# Side-chain swaps in a minibinder for dihydrofolate reductase

The target is dihydrofolate reductase from a Clostridiales bacterium.

Target sequence: MMKAIAAVNSKGYIGKGGDLMYSIREDMKYFASVTRGKTLVMGRKTLLSLPGGKGLKGRTNILLSRTITPEEAKDREVLPVRDVQGLFDLLASRSIPQEEVFVIGGGEIYSLLLPYCDTLYITRVFSDETGEVRFPDIPDDFTLTEGEMQYAGELAFRFDTYAKNR

Starting minibinder: SPEKERVFEEMLREIDEALRAEGLTREMSDAQLLKKVLDQVYLHYVKFSPDIIEAVFTDEEIDAMLDELIAILFARVQERVRAQ

Backbone model:
Amino acid sequence: MMKAIAAVNSKGYIGKGGDLMYSIREDMKYFASVTRGKTLVMGRKTLLSLPGGKGLKGRTNILLSRTITPEEAKDREVLPVRDVQGLFDLLASRSIPQEEVFVIGGGEIYSLLLPYCDTLYITRVFSDETGEVRFPDIPDDFTLTEGEMQYAGELAFRFDTYAKNR
Amino acid sequence: SPEKERVFEEMLREIDEALRAEGLTREMSDAQLLKKVLDQVYLHYVKFSPDIIEAVFTDEEIDAMLDELIAILFARVQERVRAQ
């Protein structure tokens, strides 16, 4: 099964106005480390938020979009798939293990792919700010392992892991 | 070292180019401008980090490099928006 990685605040928000709600250095280092050499699955809004609107170097980048052309996908350095079946067909054809795949957003992509994830890397940000995009509700069949409390200035955060029960 | 300087200058150039493209304005507060700088610095860290930055910089040097990038870029962004 696949994995997901996200930063989620106390109210379940991941984004506001198309932007990240929080700028946490330690979370960006964590993201870079966890995703090194892995396969990423993202939607168009998330892709466009990356440097130059392109896939991240040193990773295999998959765009889940019904509207991208082969030419745009090549220019953006992503492998396009149109739906969930297309995603799994691509993973199989390239012999990519699902446990090496990280869903990185946005909200619609998290909602669509969460049923296929067994591990959620959730940076819990202890802020009550209201955003615009939510992470999907995490099913009861996941077990939470809390990380240690850390601080970026006054902002408290923790690297949590949700693992699906057998 | 020459390799550290090369990586730093490449990151500085790319991040500054991205910030110029964001349409930042004098109506934005310093806090809003700083957030834009932080986001771009950290996104570009993710872009460069897996093979280049960690091969060249220690953990302590990475933090110092990021602090220097932020300081330079924030000053440039402030100067540009004030000149509008």
């Amino acid at each position: 099964m696949m994995k997901a990685i996200a930063a989620v605040n106390s109210k379940g928000y991941i984004g506001k106005g198309g932007d990240l709600m929080y700028s946490i250095r330690e979370d960006m280092k964590y993201f870079a480390s966890v995703t090194r050499g892995k396969t990423l699955v993202m939607g168009r809004k998330t892709l466009l938020s990356l440097p130059g609107g392109k896939g991240l170097k040193g990773r295999t980048n998959i765009l889940l979009s019904r509207t991208i052309t082969p030419e745009e996908a090549k220019d953006r350095e992503v492998l396009p798939v149109r739906d969930v079946q297309g995603l799994f067909d691509l993973l199989a054809s390239r012999s990519i293990p699902q446990e090496e795949v990280f869903v990185i957003g946005g909200g619609e992509i998290y909602s669509l792919l969460l049923p296929y994830c067994d591990t959620l890397y959730i940076t819990r940000v202890f802020s009550d700010e209201t955003g615009e995009v939510r992470f999907p509700d995490i099913p009861d069949d996941f077990t939470l392992t809390e990380g240690e409390m850390q601080y970026a200035g006054e902002l408290a955060f923790r690297f949590d892991t949700y693992a699906k029960n057998r | 070292s020459p390799e550290k300087e090369r990586v730093f200058e490449e990151m500085l150039r790319e991040i500054d180019e991205a910030l110029r493209a964001e349409g930042l304005t004098r109506e934005m507060s310093d806090a809003q401008l700083l957030k834009k700088v932080l986001d771009q610095v950290y996104l570009h860290y993710v872009k460069f980090s897996p093979d280049i930055i960690e091969a060249v910089f220690t953990d302590e040097e990475i933090d110092a490099m990021l602090d220097e990038l932020i300081a330079i870029l924030f000053a440039r962004v402030q100067e540009r928006v004030r000149a509008q």

All structures and changes in binding described here are predictions, not measurements.

## 1. Glu5 and Asp59

The binder's Glu5 has no steady target contact, and Asp59 only grazes the target's Lys29. What follows from arginine in place of Glu5 and glutamate in place of Asp59?

Prediction: The modelled interface improves, and this mutant becomes the working design. Neither new residue steadily touches the target, so contacts leave the gain unexplained.

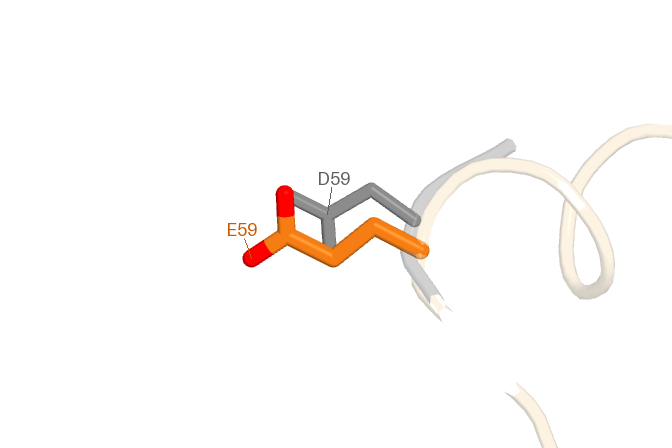
Glutamate in place of binder Asp59, with the old side chain gray and the new orange; target residues, blue in close-ups, are too distant to appear. These views use one predicted model apiece and draw its polar contacts as dashes; some don't hold up in repeat predictions, and the text doesn't count them.

## 2. Pro50 and Asp67

Binder Pro50 rests against the target's Arg36 and Arg59, with a backbone hydrogen bond to the former. Binder Asp67 forms a salt bridge with target Arg25. How does lysine in place of Pro50, with methionine in place of Asp67, fare?

Prediction: The calculation strongly disfavors it and finds no reliable pose. Adding positive charge beside arginines while removing an acid probably suits this basic surface poorly.

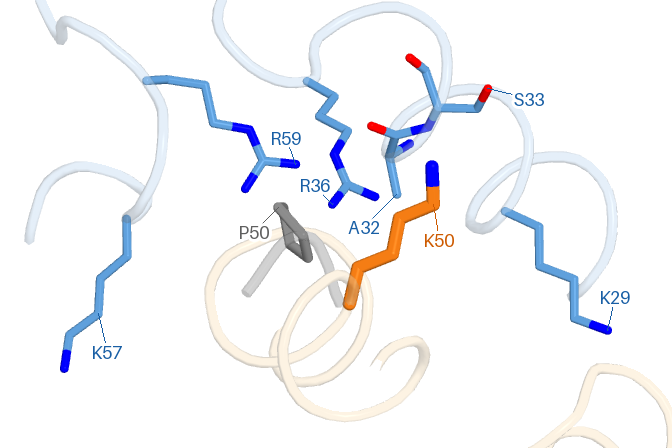
Lysine in place of binder Pro50, overlaid on the earlier pose near target Arg36 and Arg59.

## 3. Val7, Glu27 and Leu38

Of these binder residues, only Leu38 steadily touches the target, at Ser23. What comes of isoleucine in place of Val7, serine in place of Glu27 and glutamate in place of Leu38?

Prediction: This mutant is expected to be a weaker binder. Glu38 still lies against target Ser23 and the others make no lasting contact, leaving no evident cause.

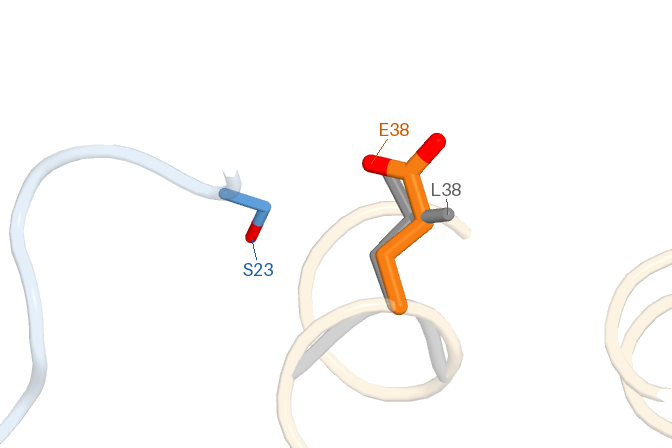
Glutamate in place of binder Leu38, beside target Ser23.

## 4. Tyr42, Ser49 and Leu66

Binder Tyr42 lies across the target's Ser23, Ile24, Arg25 and Met28, hydrogen-bonding to Arg25. Binder Ser49 brushes target Ala32, and Leu66 leans on target Arg25. What about phenylalanine in place of Tyr42, lysine in place of Ser49 and alanine in place of Leu66?

Prediction: The modelled interface deteriorates sharply, with no dependable pose. Losing a hydroxyl, reducing packing around target Arg25 and adding positive charge could each contribute.

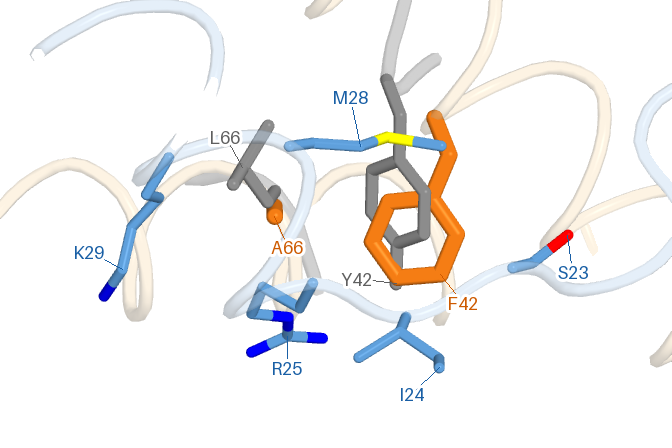
Phenylalanine in place of binder Tyr42 and alanine in place of Leu66, near target Ser23, Arg25 and Met28.

## 5. Val46 and Ser49

Binder Val46 nestles among the target's Met28, Phe31 and Leu56, and its backbone hydrogen-bonds to target Arg59. What happens with threonine in place of Val46 and lysine in place of Ser49, by target Ala32?

Prediction: A much weaker binder is expected, and its placement is uncertain. Threonine has valine's shape but brings a hydroxyl into a hydrophobic patch. Lys49, shared with the previous mutant, is also suspect.

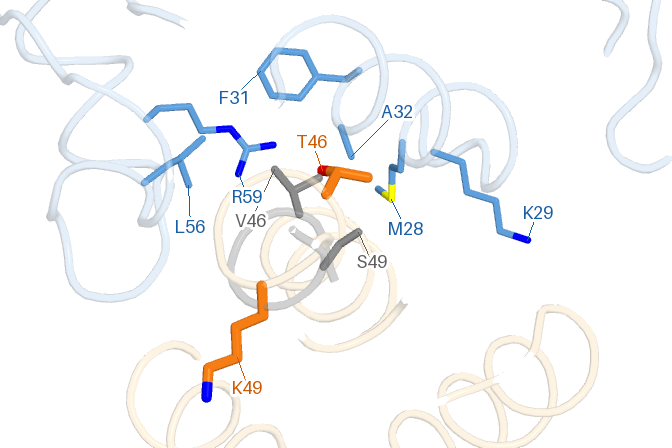
Threonine in place of binder Val46 and lysine in place of Ser49, near target Met28, Phe31 and Ala32.

## 6. Val46 and Glu54

Binder Val46 occupies that hydrophobic patch, while Glu54 pairs with the target's Arg36. What is the effect of proline in place of Val46 and phenylalanine in place of Glu54?

Prediction: The pair is heavily disfavored by the calculation. Pro46 keeps target Phe31 and the bond to Arg59, but loses Met28 and Leu56. Phe54 touches target Ser33 and Arg36 without a salt bridge. Binder Lys35, Lys36 and Leu38 also lose contacts, perhaps because proline distorts their helix.

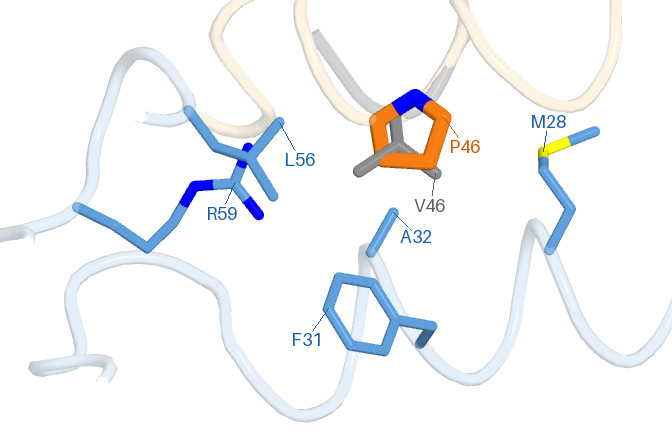
Proline in place of binder Val46, near target Met28, Phe31 and Leu56.

## 7. Lys35 and Leu66

Binder Lys35 hydrogen-bonds to the backbone of target Leu20, and binder Leu66 touches target Arg25. What results from leucine in place of Lys35 and methionine in place of Leu66?

Prediction: The modelled interface deteriorates greatly. Met66 still meets target Arg25, but Leu35 merely skims target Ser23, which binder Leu38 no longer contacts. Leucine's side chain cannot donate a hydrogen bond, so this end probably loses an anchor.

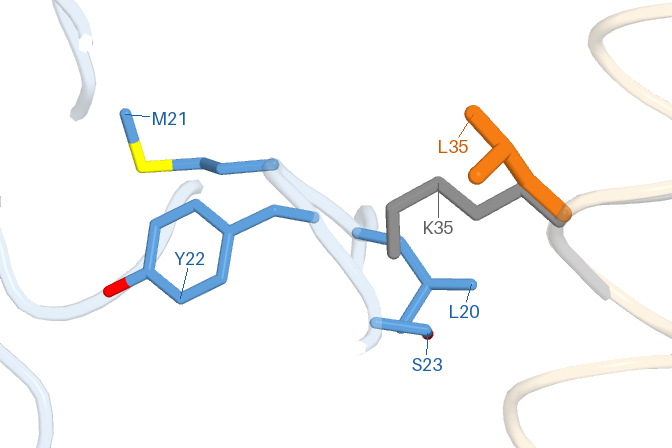
Leucine in place of binder Lys35, near target Leu20 and Ser23.

## 8. Tyr42, Val46 and Pro50

Binder Tyr42 and Val46 both touch the target's Met28, and Pro50 meets target Arg36 and Arg59. What of glutamate in place of Tyr42, methionine in place of Val46 and glutamate in place of Pro50?

Prediction: The calculation strongly disfavors this mutant and cannot place it with confidence. Trading a broad ring for a charge while lengthening its hydrophobic neighbor plausibly spoils the central packing.

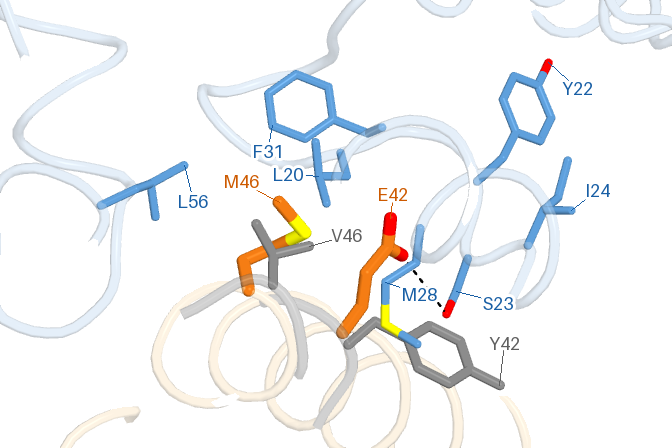
Methionine in place of binder Val46 and glutamate in place of Tyr42, near target Ile24, Met28 and Phe31.

## 9. Lys36, His44 and Val46

Binder Lys36 pairs with target Asp19, His44 touches target Pro51, and Val46 fills the hydrophobic patch. How do arginine in place of Lys36, tyrosine in place of His44 and alanine in place of Val46 fare?

Prediction: Far weaker binding is expected. Arg36 and Tyr44 hardly reach their partners, and Ala46 keeps only target Met28 and the bond to Arg59. Binder Pro50 loses its packing. New links from binder Lys47 to target Lys57 and binder Asp51 to target Arg36 apparently cannot compensate.

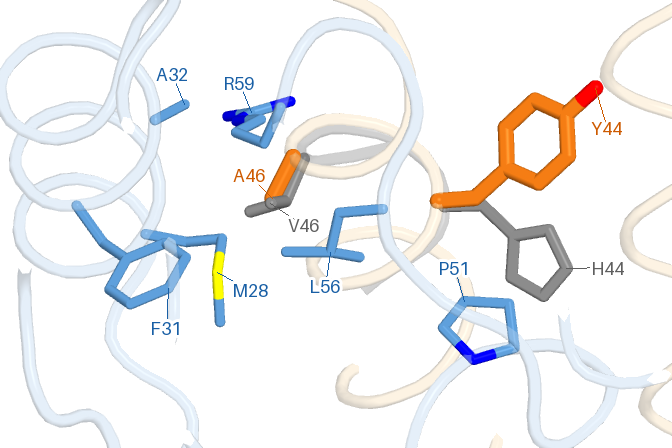
Alanine in place of binder Val46 and tyrosine in place of His44, near target Met28, Phe31 and Pro51.

## 10. His44 and Val46

Now binder Lys36 stays. What do tyrosine in place of His44, by target Pro51, and alanine in place of Val46, in the hydrophobic patch, do by themselves?

Prediction: The modelled interface again deteriorates markedly, so the decline does not require the Lys36 swap. Tyr44 contacts target Pro51, and binder Phe48 gains target Lys57. Ala46 again misses target Phe31 and Leu56, suggesting it is too small.

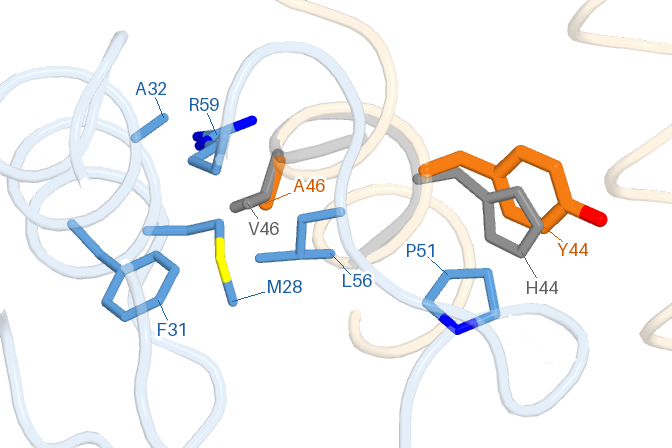
Alanine in place of binder Val46 and tyrosine in place of His44, near target Phe31, Pro51 and Leu56.

## 11. Asp39 and Asp67

Binder Asp39 hydrogen-bonds to target Ser23, and Asp67 pairs with target Arg25. What follows from tyrosine in place of Asp39 and asparagine in place of Asp67?

Prediction: This is expected to be a much weaker binder. Tyr39 touches target Leu20 and hydrogen-bonds to target Ser49, while Asn67 has no steady partner. Contacts shift elsewhere too, with binder Lys35 losing its backbone bond. The new contacts seem a poor exchange for the original polar ones.

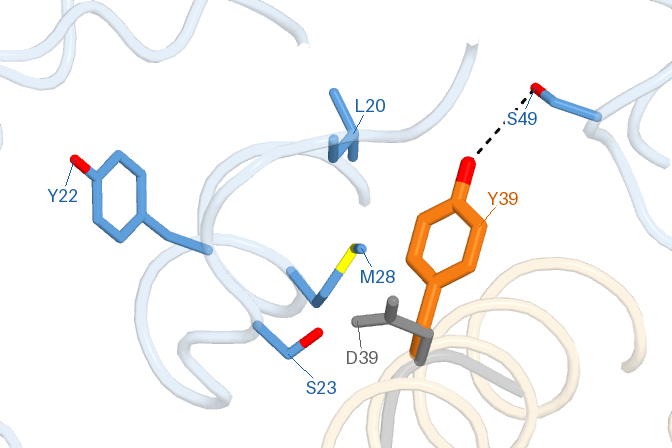
Tyrosine in place of binder Asp39, near target Leu20, Ser23 and Ser49.

## 12. Leu38, Leu43 and Asp63

Binder Leu38 touches target Ser23, Leu43 touches target Pro51, and Asp63 bridges target Arg25 and Lys29. What about phenylalanine in place of Leu38, arginine in place of Leu43 and threonine in place of Asp63?

Prediction: The mutant is disfavored by the calculation. Phe38 adds contact with target Arg25, and Arg43 with target Leu20 and the Ser49 backbone. Thr63, however, only hydrogen-bonds to target Lys29, and binder Tyr42 and Leu66 lose packing. Those losses may outweigh the gains.

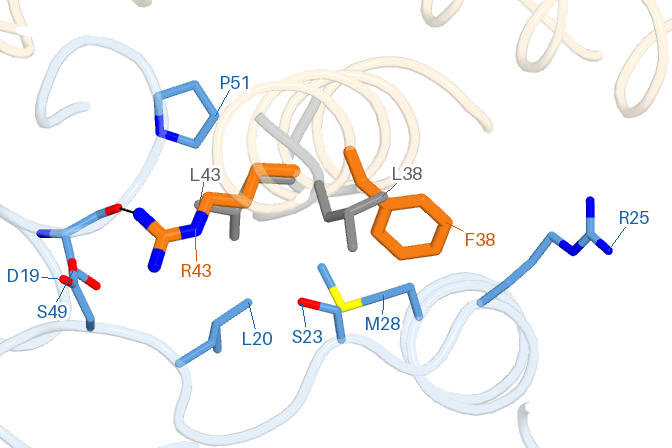
Arginine in place of binder Leu43 and phenylalanine in place of Leu38, near target Leu20, Ser23 and Pro51.

## 13. Tyr45 and Asp51

Binder Tyr45 lies against target Lys29, and Asp51 skirts target Lys57 and Gly58. What happens with tryptophan in place of each?

Prediction: The modelled interface deteriorates substantially. Trp45 touches target Met28 and Lys29, and Trp51 touches target Lys57. The contacts offer no explanation, although removing an acid near a lysine may matter.

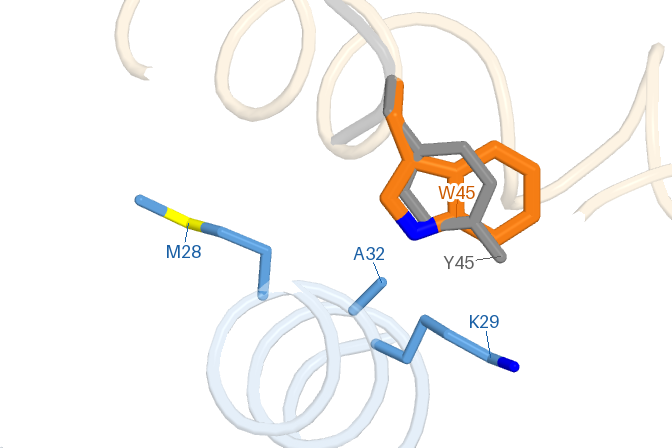
Tryptophan in place of binder Tyr45, near target Met28, Lys29 and Ala32.

## 14. Val46 and Leu66

Binder Val46 meets target Met28, Phe31 and Leu56, and Leu66 meets target Arg25. What comes of phenylalanine in place of Val46 and tyrosine in place of Leu66?

Prediction: A far weaker binder is expected, with no trustworthy pose. The patch may lack room for a ring, though Tyr66 could also contribute.

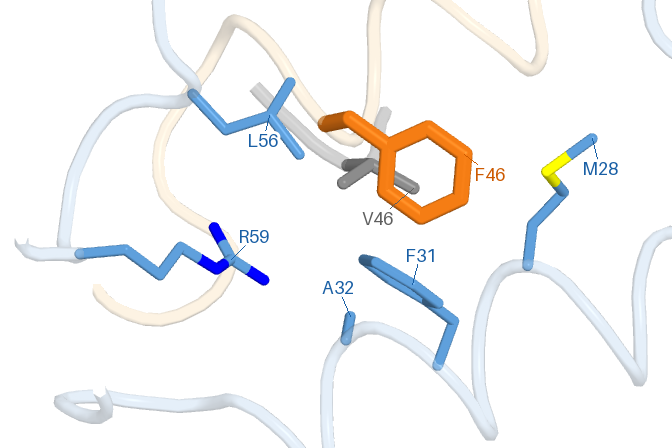
Phenylalanine in place of binder Val46, near target Met28, Phe31 and Leu56.

## 15. Val46 and Asp63

Binder Val46 sits in the same patch, and Asp63 pairs with target Arg25 and Lys29. How does glutamate in place of Val46, with tyrosine in place of Asp63, fare?

Prediction: The calculation heavily disfavors it and leaves its position unresolved. Charge probably arrives where it is costly to bury and leaves where it had partners.

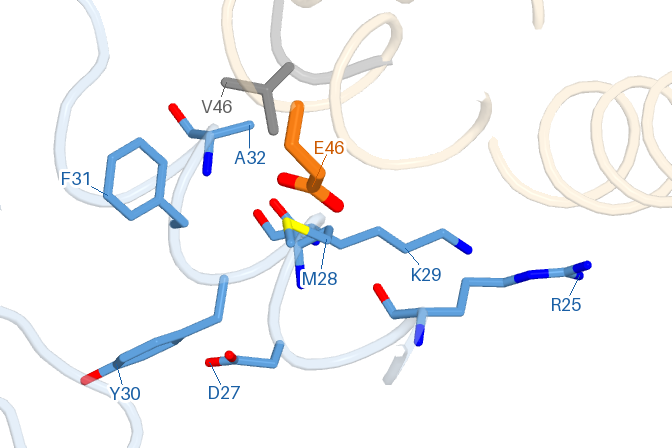
Glutamate in place of binder Val46, overlaid on the earlier pose near target Met28 and Phe31.

## 16. Tyr45 and Pro50

Binder Tyr45 touches target Lys29, and Pro50 touches target Arg36 and Arg59. What results from glutamate in place of each?

Prediction: This mutant is expected to be a weaker binder. Glu45 and Glu50 form salt bridges with target Arg25 and Arg36, respectively, but binder Val46 loses target Phe31, Leu56 and Arg59. The new charge pairs seem to cost the central fit.

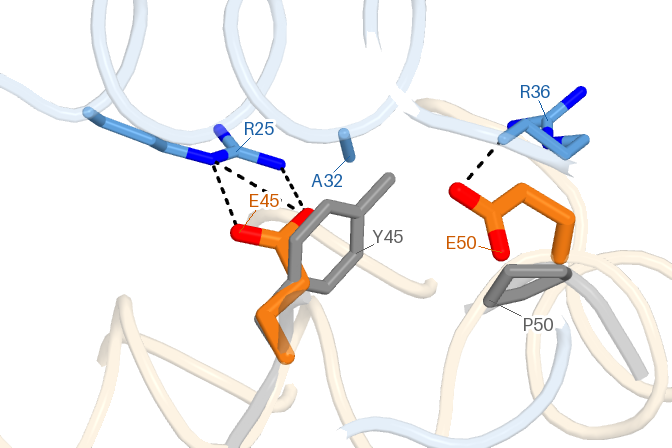
Glutamates in place of binder Pro50 and Tyr45, with the old binder overlaid on the new pose near target Arg25 and Arg36.

## 17. Val7, Leu38 and Val56

Binder Leu38 touches target Ser23, while Val7 and the loop residue Val56 have no steady target contact. What follows from isoleucine in place of Val7, glutamate in place of Leu38 and glycine in place of Val56?

Prediction: The modelled interface improves, and this becomes the working design. Glu38 still touches target Ser23, while Ile7 and Gly56 make no steady contact. Binder Asp51 and Glu59 gain salt bridges with target Lys57 and Lys29, respectively, although binder Pro50 loses its packing and Glu54 its salt bridge. Mutant 3 shared the first two swaps, so the difference lies in adding Gly56 or keeping Glu27. Glycine may let the loop settle differently.

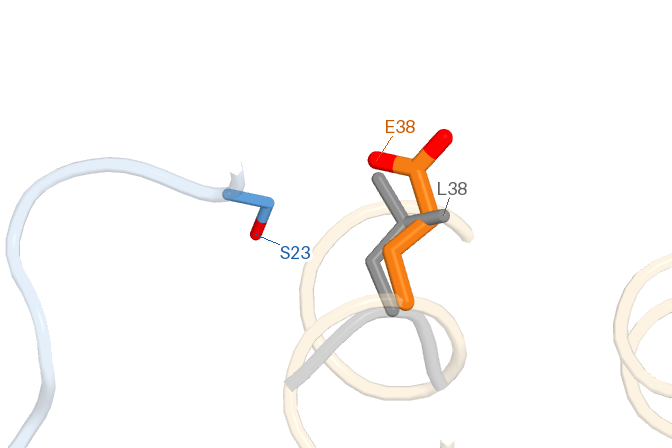
Glutamate in place of binder Leu38, next to target Ser23.

## What the predictions favor

Mutant 17 is the best overall and is expected to be a much stronger binder than the start, with a confidently modelled interface. It carries Arg5, Ile7, Glu38, Gly56 and Glu59.

Final sequence: SPEKRRIFEEMLREIDEALRAEGLTREMSDAQLLKKVEDQVYLHYVKFSPDIIEAGFTEEEIDAMLDELIAILFARVQERVRAQ

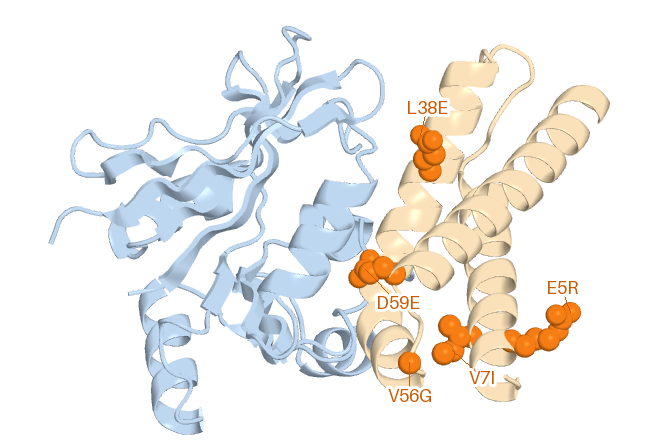
The final complex, with the target pale blue, the binder pale orange and the side chains that differ from the start as orange spheres.

Because swaps came in groups, preferences at single positions are inferences. The predictions favor a compact hydrophobic side chain at binder position 46, against target Met28, Phe31 and Leu56. Every mutant replacing that valine is strongly disfavored. Beside it, they favor keeping Tyr42 across target Ser23 to Met28, Tyr45 on target Lys29, and Leu43, His44 and Lys47 around target Pro51.

Around this center, they favor complementary polar groups. Binder Lys35 bonds to the target's Leu20 backbone, Lys36 to target Asp19, and Asp39 to target Ser23. Acids at binder positions 51, 59, 63 and 67 meet the target's Lys57, Lys29 and Arg25, with binder Leu66 also packed against Arg25.

The predictions argue against lysine at binder positions 49 and 50, against removing those acids, and against gaining contacts at the expense of Tyr42 or Val46. Both favored mutants leave that center intact and change only residues at or beyond the edge of the interface.